The starting design is a 70-residue minibinder, a short strand and a loop followed by two helices, and the modelling cannot place it reliably on its target, peptide deformylase from Ignavibacteriota. Every structure and outcome here is a computed prediction, and none has been checked by experiment.

Target sequence: MAIIPITVYGDSILRKKTEKVKSVNDELIQNIQDMFQTMRYANGIGLAANQVGIDKSLFVIDLQEVEGYETFKPIVMINPEIVLESDEIVTIEEGCLSLPNLRADVDRAAAIKVRYLNTDEQEEELEADELFARVILHEYDHLIGKMIPDRVNEKIKKKLQKELKDISDRKVEVDYPITEKQSSK

Starting binder: QELPFFLNFGAAPEGFHLMNALLAKRRFLERVRAHGGDPEVTREAYREMLEKLARAERIFQAKLRAKAEQ

Predicted structure:
């Protein structure tokens, strides 16, 4: 298992819609294991594949160290689809491993229904609320090329531009490996 | 619906610890408030909060040890 450098704002893979997973093979299973190790090393609670340079539609979540979620089993969602969002909206301050040291209040649905494949390629569907729903929605955004700046109003987005540029230029201090700045092409 | 003040999607061990401590305090206050400050409920909720803070401390120390071993 390996720690994979995390992609950050400015990396092109984060702005693309990810490719659907066609089959769960040994390479994908290894990628999933590396994603869990990378996420835990960085003290994250969720991580999307494109955040580690993998252009596949999947993310991982581990809430076991969060108060109130001690019995929550880590989960992998492959080819997730948000099939229903509540009308109720809640505001929560979010951070992101791909936006080091950036935090912002984000409005998202309070509850969702999600459909996905597990690692046995079996379709699953579940309803989530509270923190679990919020993490799913955050990670799902990565798979469709969206990040926190796309979910805040224009005033906040403009205020974030300096931080976003610094992140893109790697003018940030982080305790986990991040990718080197991409060259043109 | 009440949610935590902030979510830690990746932070230093100190930030993760603060998040868990705030969640434990919030759950204590919610339980006390839901029962009108009943003294027996308050004592039990306080004991639970202390247990949760002890768990949060163990997680924090584990994260500090892992960071030191990098």
């Amino acid at each position: 298992m390996a720690i994979i450098p995390i992609t950050v704002y400015g990396d092109s893979i984060l702005r693309k819609k990810t490719e659907k997973v066609k089959s769960v093979n040994d390479e994908l299973i290894q990628n999933i294991q590396d994603m869990f190790q990378t996420m835990r090393y960085a003290n994250g609670i969720g991580l999307a594949a494109n955040q580690v340079g993998i252009d596949k539609s999947l993310f991982v979540i581990d809430l076991q160290e969060v108060e109130g979620y001690e019995t929550f089993k880590p989960i992998v969602m492959i080819n997730p689809e948000i099939v229903l969002e509540s009308d109720e909206i809640v505001t929560i301050e979010e951070g992101c491993l791909s936006l080091p040291n950036l935090r912002a209040d984000v409005d998202r649905a309070a509850a969702i229904k999600v459909r996905y494949l597990n690692t046995d390629e079996q379709e699953e569907e579940l309803e989530a609320d509270e923190l679990f729903a919020r993490v799913i929605l955050h990670e799902y955004d990565h798979l469709i090329g969206k990040m926190i700046p796309d979910r805040v109003n224009e005033k906040i987005k403009k205020k974030l531009q300096k931080e976003l540029k610094d992140i893109s230029d790697r003018k940030v201090e982080v305790d986990y490996p991040i990718t080197e700045k991409q060259s043109s092409k | 619906q009440e949610l935590p003040f902030f979510l830690n999607f990746g932070a230093a061990p100190e930030g993760f610890h603060l998040m868990n401590a705030l969640l434990a305090k919030r759950r204590f206050l919610e339980r006390v408030r839901a029962h009108g400050g009943d003294p027996e409920v308050t004592r039990e909720a306080y004991r639970e909060m202390l247990e949760k803070l002890a768990r949060a401390e163990r997680i924090f120390q584990a994260k500090l040890r892992a960071k030191a071993e990098q």

Each candidate is made from, and compared with, the best design so far, called the template. Substitutions are always in the binder.

Candidate 1 carries F16P and N20M in the first helix and K63M in the second. Predicted classification: affinity-reducing. Proline may disturb the helix, but neither design has a dependable pose, so contacts offer no explanation.

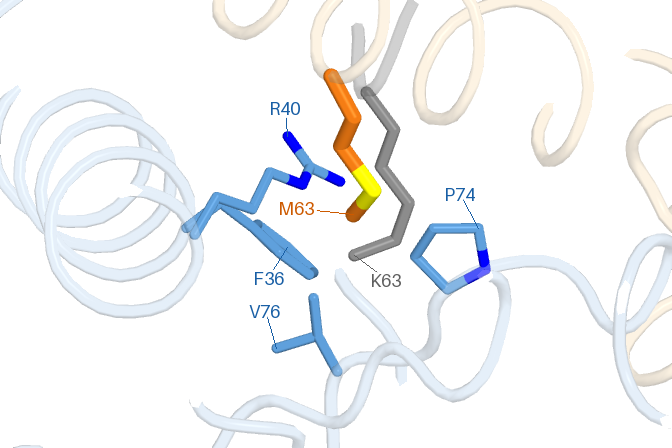
K63M in an overlay near target F36, R40, P74 and V76, with the old side chain gray, the new one orange and target residues blue. Dashes in these pictures mark polar contacts in a single prediction; the discussion ignores those that don't recur across predictions.

Candidate 2 has F6R in the strand and K67Y in the second helix. It is predicted to bind the target more loosely. Its placement is still uncertain, and the cause stays open.

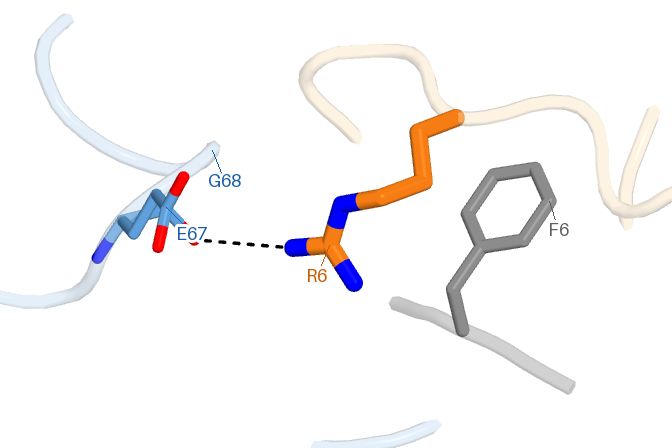
F6R in an overlay, with target E67 and G68.

Candidate 3 pairs G10S in the loop with P13Q in the first helix. Introduced into this binder, they are a predicted setback for binding. Both replace residues that shape the backbone, which may matter, though there is no settled pose to inspect.

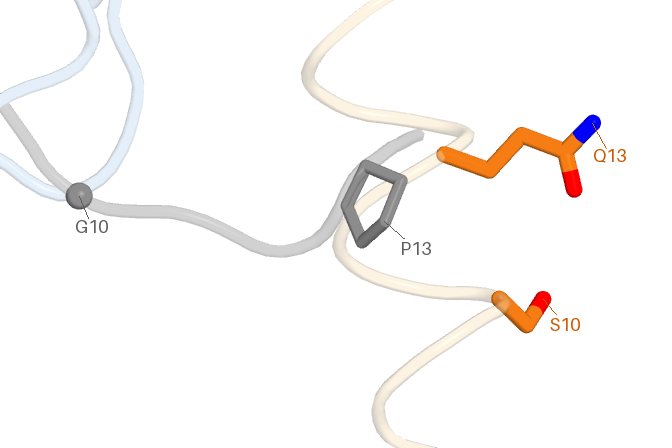
G10S and P13Q in an overlay of the two binders.

Candidate 4 removes a methyl group from the loop with A11G. This makes it bind the target far better in the model. The binder now takes a definite position, with G11 hydrogen bonding backbone to backbone with target A42, and through its backbone to target N43. Glycine probably permits a closer approach or a turn that alanine resists. This becomes the template.

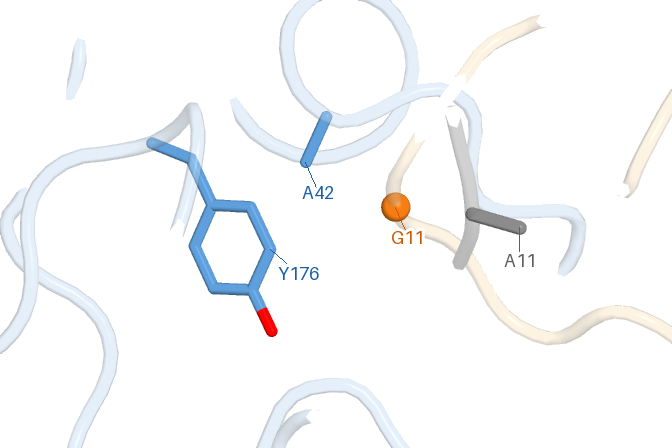
A11G, with target A42 and Y176.

Candidate 5 carries F5M and K67Q. In the template, strand residue F5 rests on target I92 and L131, and K67 forms a salt bridge with target D175. Predicted classification: strongly affinity-reducing. The pose becomes uncertain, perhaps through weaker packing, the lost charge pair, or both.

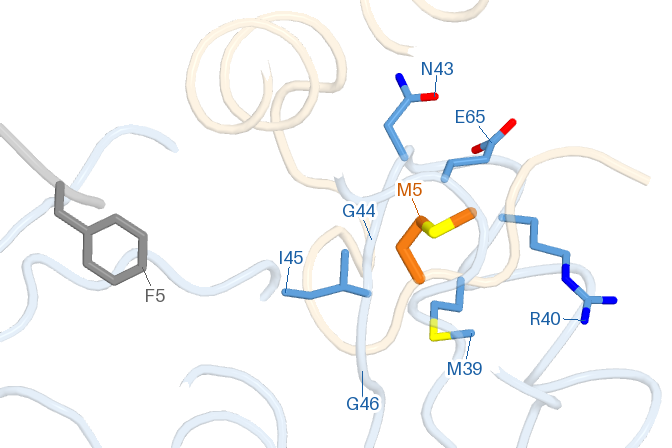
F5M in an overlay, with target M39, R40, N43, I45 and E65.

Candidate 6 combines F6Q, F9E and R55Y. F6 lies against target E93 and R103, and loop residue F9 sits among target I45, E94, G95, V135 and H138. R55, in the second helix, pairs with target E70 and hydrogen bonds to the target's Q64 backbone. The candidate is expected to bind far more loosely, and has no reliable placement. Burying a carboxylate in place of F9, beside target E94, looks costly, but that change is not isolated.

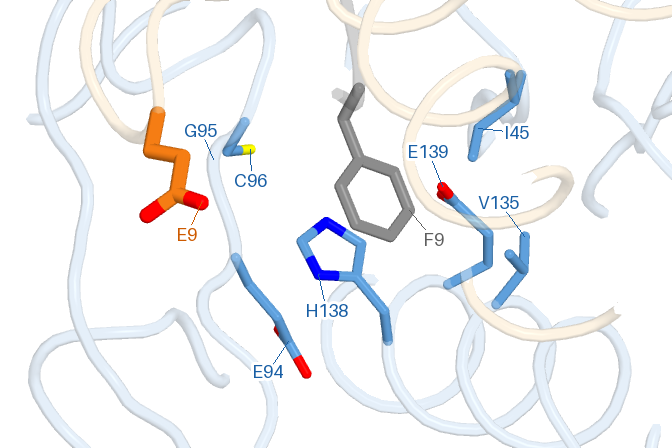
F9E in an overlay, with target I45, E94, G95, V135 and H138.

Candidate 7 makes K52L in the second helix, where the lysine leans on target E67. The substitution is a computed setback for binding. Leucine still touches that glutamate and K63 gains packing on target N43, but N20, A24 and R27 lose contacts with target V66 or E67. A positive charge here probably helps seat the helices against this acidic loop.

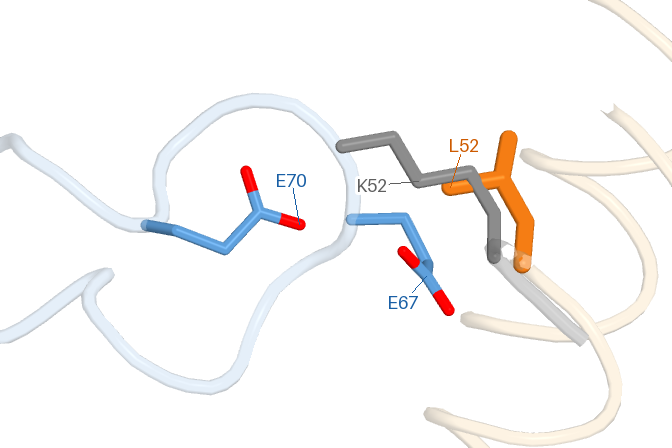
K52L, with target E67 and E70.

Candidate 8 puts N20K and R27V in the first helix. N20 hydrogen bonds to the target backbone at E65 and E67 and touches V66 and E67, while R27 also bonds to the target's E67 backbone. In the prediction, the pair makes it bind much worse. No clear pose remains, plausibly because valine cannot make the side-chain hydrogen bond and lysine lacks asparagine's compact amide.

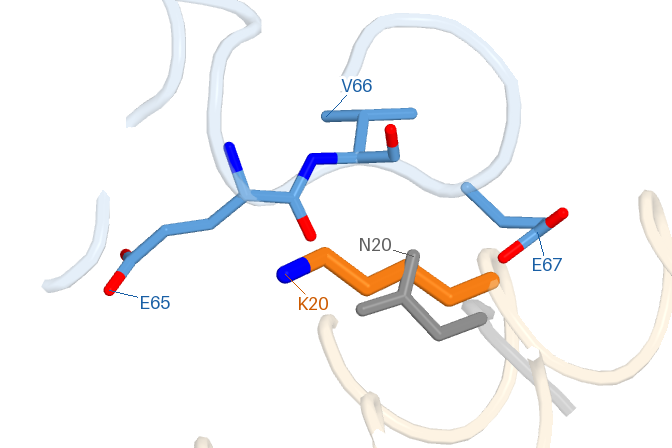
N20K in an overlay, with target E65, V66 and E67.

Candidate 9 carries F6K and K52R, replacing the ring against target E93 and R103 and the lysine against target E67. Predicted classification: strongly affinity-reducing. The binder loses its defined position. K52R preserves charge, so suspicion falls on K6, which target R103 may repel.

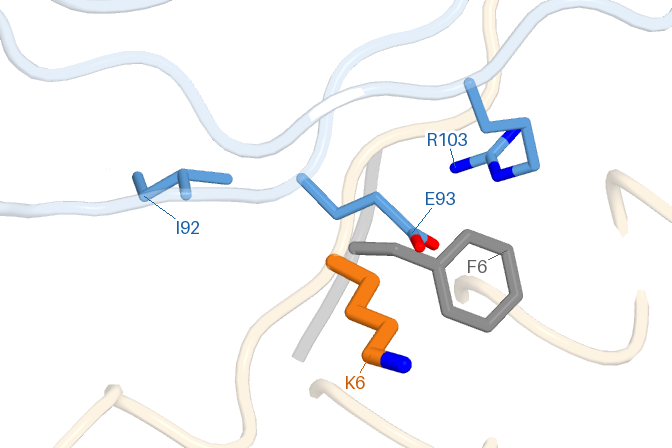
F6K, with target I92, E93 and R103.

Candidate 10 combines F5R, K52H and R55W. F5 touches target I92 and L131, K52 meets target E67, and R55 engages target Q64 and E70. Modelled binding is far looser, with no trustworthy pose. Adding charge at a hydrophobic patch and removing it beside the acidic loop could each contribute.

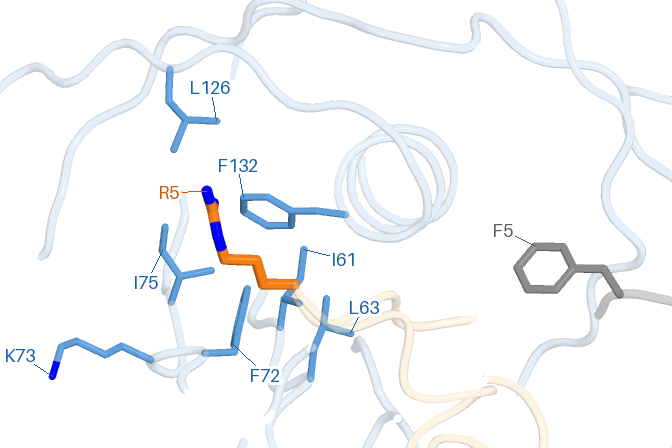
F5R in an overlay, with target I61, L63, F72, L126 and F132.

Candidate 11 has F6N, N20H and K63R. F6 covers target E93 and R103, N20 holds the target's E65 to E67 stretch, and K63 hydrogen bonds to target N43 and pairs with target E65. Together they are a large predicted setback for binding. The placement is again uncertain, and the three effects cannot be separated.

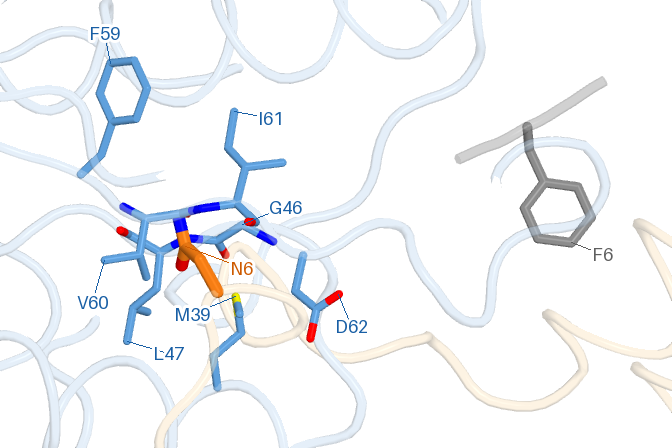
F6N in an overlay, with target M39, G46, L47, F59 and I61.

Candidate 12 makes L7F in the strand. L7 nestles against target I92, L131 and R134, and its backbone hydrogen bonds to target E93 and R103. The substitution makes it bind far worse in the model. F7 keeps the contacts with target I92, L131 and E93 but loses R134 and R103. The ring is probably too bulky for a site that fits leucine.

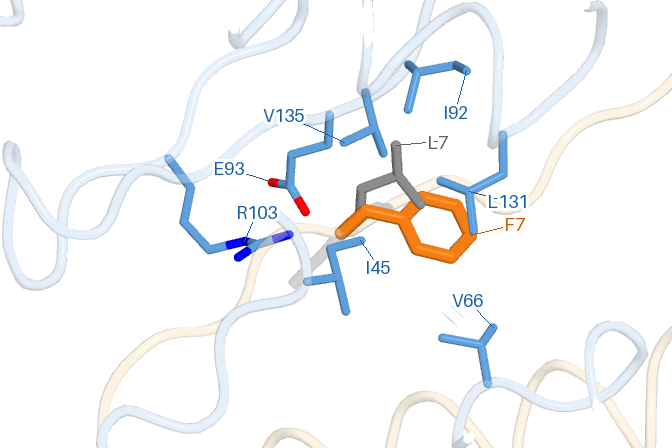
L7F, with target I92, E93, R103, L131 and V135.

Candidate 13 carries A12S in the loop and L18E in the first helix. A12 only grazes target N43 and D175, and L18 has no consistent partner. Predicted classification: affinity-enhancing. E18 forms a salt bridge with target R103, while S12 stays peripheral. Elsewhere, F5 gains a backbone hydrogen bond with target E93, and P13 and K67 gain packing on target N43 and D175, respectively. G11 loses its bond to target N43, and some packing on target E67 goes. The new charge pair is the likeliest reason for the gain, though it is not tested alone. Both substitutions enter the template.

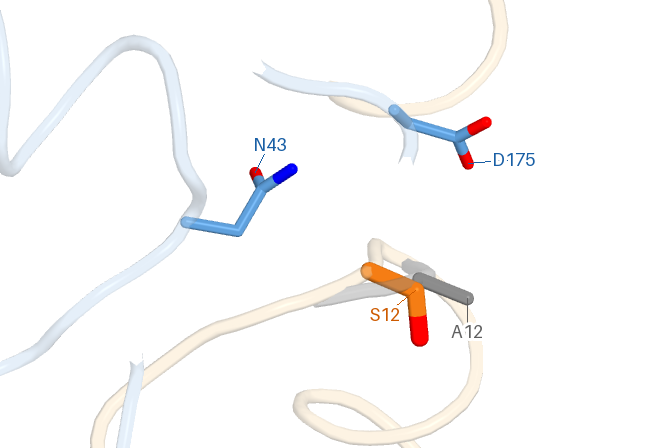
A12S, with target N43 and D175.

Candidate 14 combines L7G, R27K and I59G. L7 fills its site at target I92, L131 and R134 and pairs with the target backbone at E93 and G95. R27 bonds to the target's E67 backbone, and I59 in the second helix touches target E65. The candidate is predicted to bind much more loosely and cannot be placed with confidence. The glycines probably cost packing and also loosen the strand and helix.

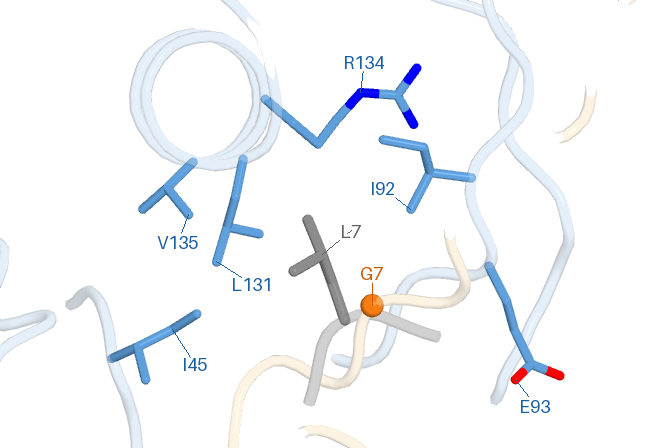
L7G, with target I92, E93, L131 and R134.

Candidate 15 makes F16D, where the ring lies across target N43, I45 and E65. Introduced into this binder, it is a major setback for predicted binding, and the pose is no longer defined. Aspartate likely leaves target I45 uncovered while bringing a like charge toward target E65.

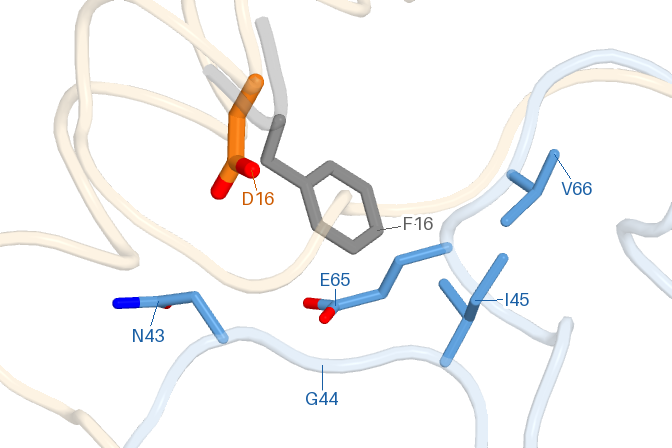
F16D in an overlay, with target N43, I45 and E65.

Candidate 16 has F5L, K52R and R55K. F5 sits on target I92 and L131, while K52 and R55 form salt bridges with target E67 and E70, respectively. The set makes it bind better by computation. L5 gives up target L131 but keeps I92 and the E93 backbone bond. R52 retains its salt bridge, K55 reaches both glutamates, and N20 regains packing on target E67. Better charge pairing may explain the gain, although no substitution can be credited singly. All three join the template.

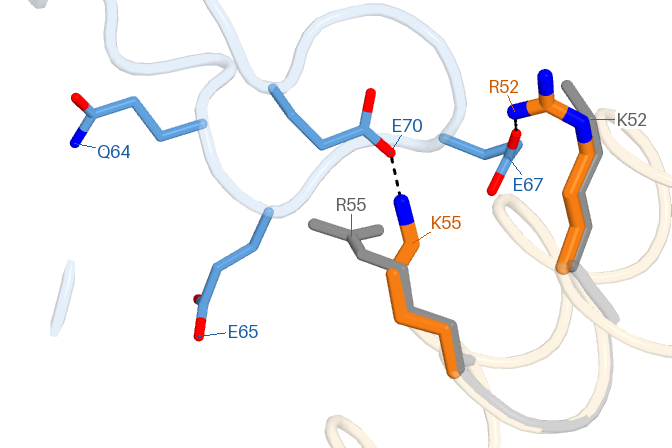
R55K and K52R, with target Q64, E65, E67 and E70.

Candidate 17 carries L23R and A24L in the first helix. L23 contacts target E67 and L131, and A24 just brushes that glutamate. Predicted classification: strongly affinity-reducing. R23 leaves target L131, touches V66 and E67, and bonds to the latter's backbone. L24 also meets target E67, which gains a salt bridge with R27 and loses the one with K55. The new contacts apparently fail to repay the lost hydrophobic packing, or they crowd the loop.

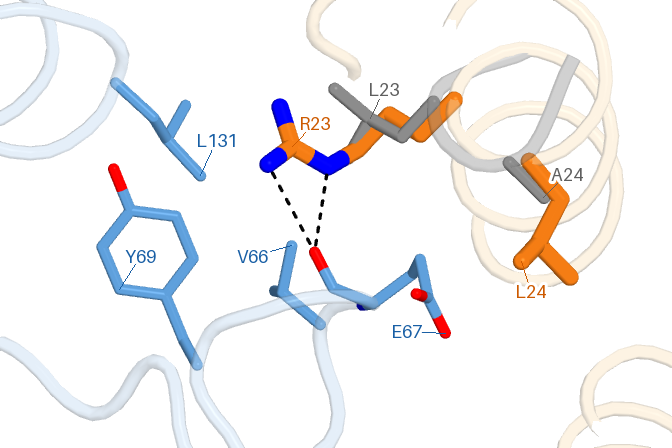
L23R and A24L, with target V66, E67, Y69 and L131.

Candidate 18 pairs L7F with N20Q, changing the leucine against target I92, L131 and R134 and the asparagine along target E65 to E67. It is expected to bind far more loosely. F7 touches only target E93 and loses its backbone pairing, while Q20 keeps the hydrogen bonds to the loop. F16 slips off target I45, and Q20, L23 and K55 lose packing or charge pairing with target E67. Given candidate 12, L7F is the probable cause.

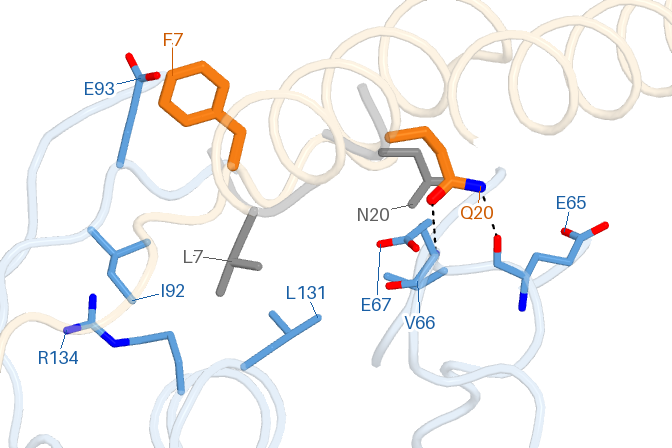
L7F and N20Q, with target E65, V66, E67, I92, E93 and L131.

The best design overall is candidate 16, carrying F5L, A11G, A12S, L18E, K52R and R55K. Its predicted binding is far better than that of the start, and its interface is modelled with confidence.

Final binder: QELPLFLNFGGSPEGFHEMNALLAKRRFLERVRAHGGDPEVTREAYREMLERLAKAERIFQAKLRAKAEQ

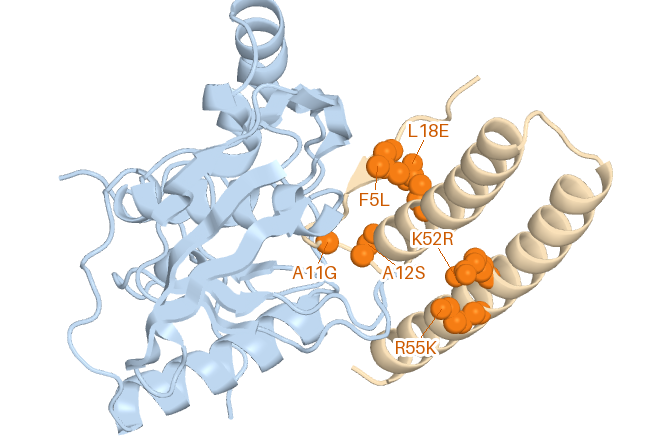
The final complex, with the target pale blue, the binder pale orange and side chains that differ from the start as orange spheres.

The predictions favor a binder whose strand pairs with the target backbone at E93 and G95. On that strand they favor leucine at 7, a hydrophobic residue at 5 and phenylalanine at 6, although 5 and 6 change only alongside other positions. In the loop, F9 occupies the pocket by target I45, V135 and H138, and glycine at 11 gives the clearest single gain.

On the helices, the favored arrangement has hydrophobic F16, M19 and L23 covering target I45 and L131, with the N20 amide holding the backbone of the target's acidic loop. Complementary charges ring the interface: basic residues at binder positions 52, 55, 63 and 67 face target E67, E70, E65 and D175, and E18 faces target R103. Single substitutions argue against alanine at 11, phenylalanine at 7, aspartate at 16 and leucine at 52. Combined ones suggest also avoiding charged or polar side chains at 5, 6, 9 and 23, and glycine in place of packing residues.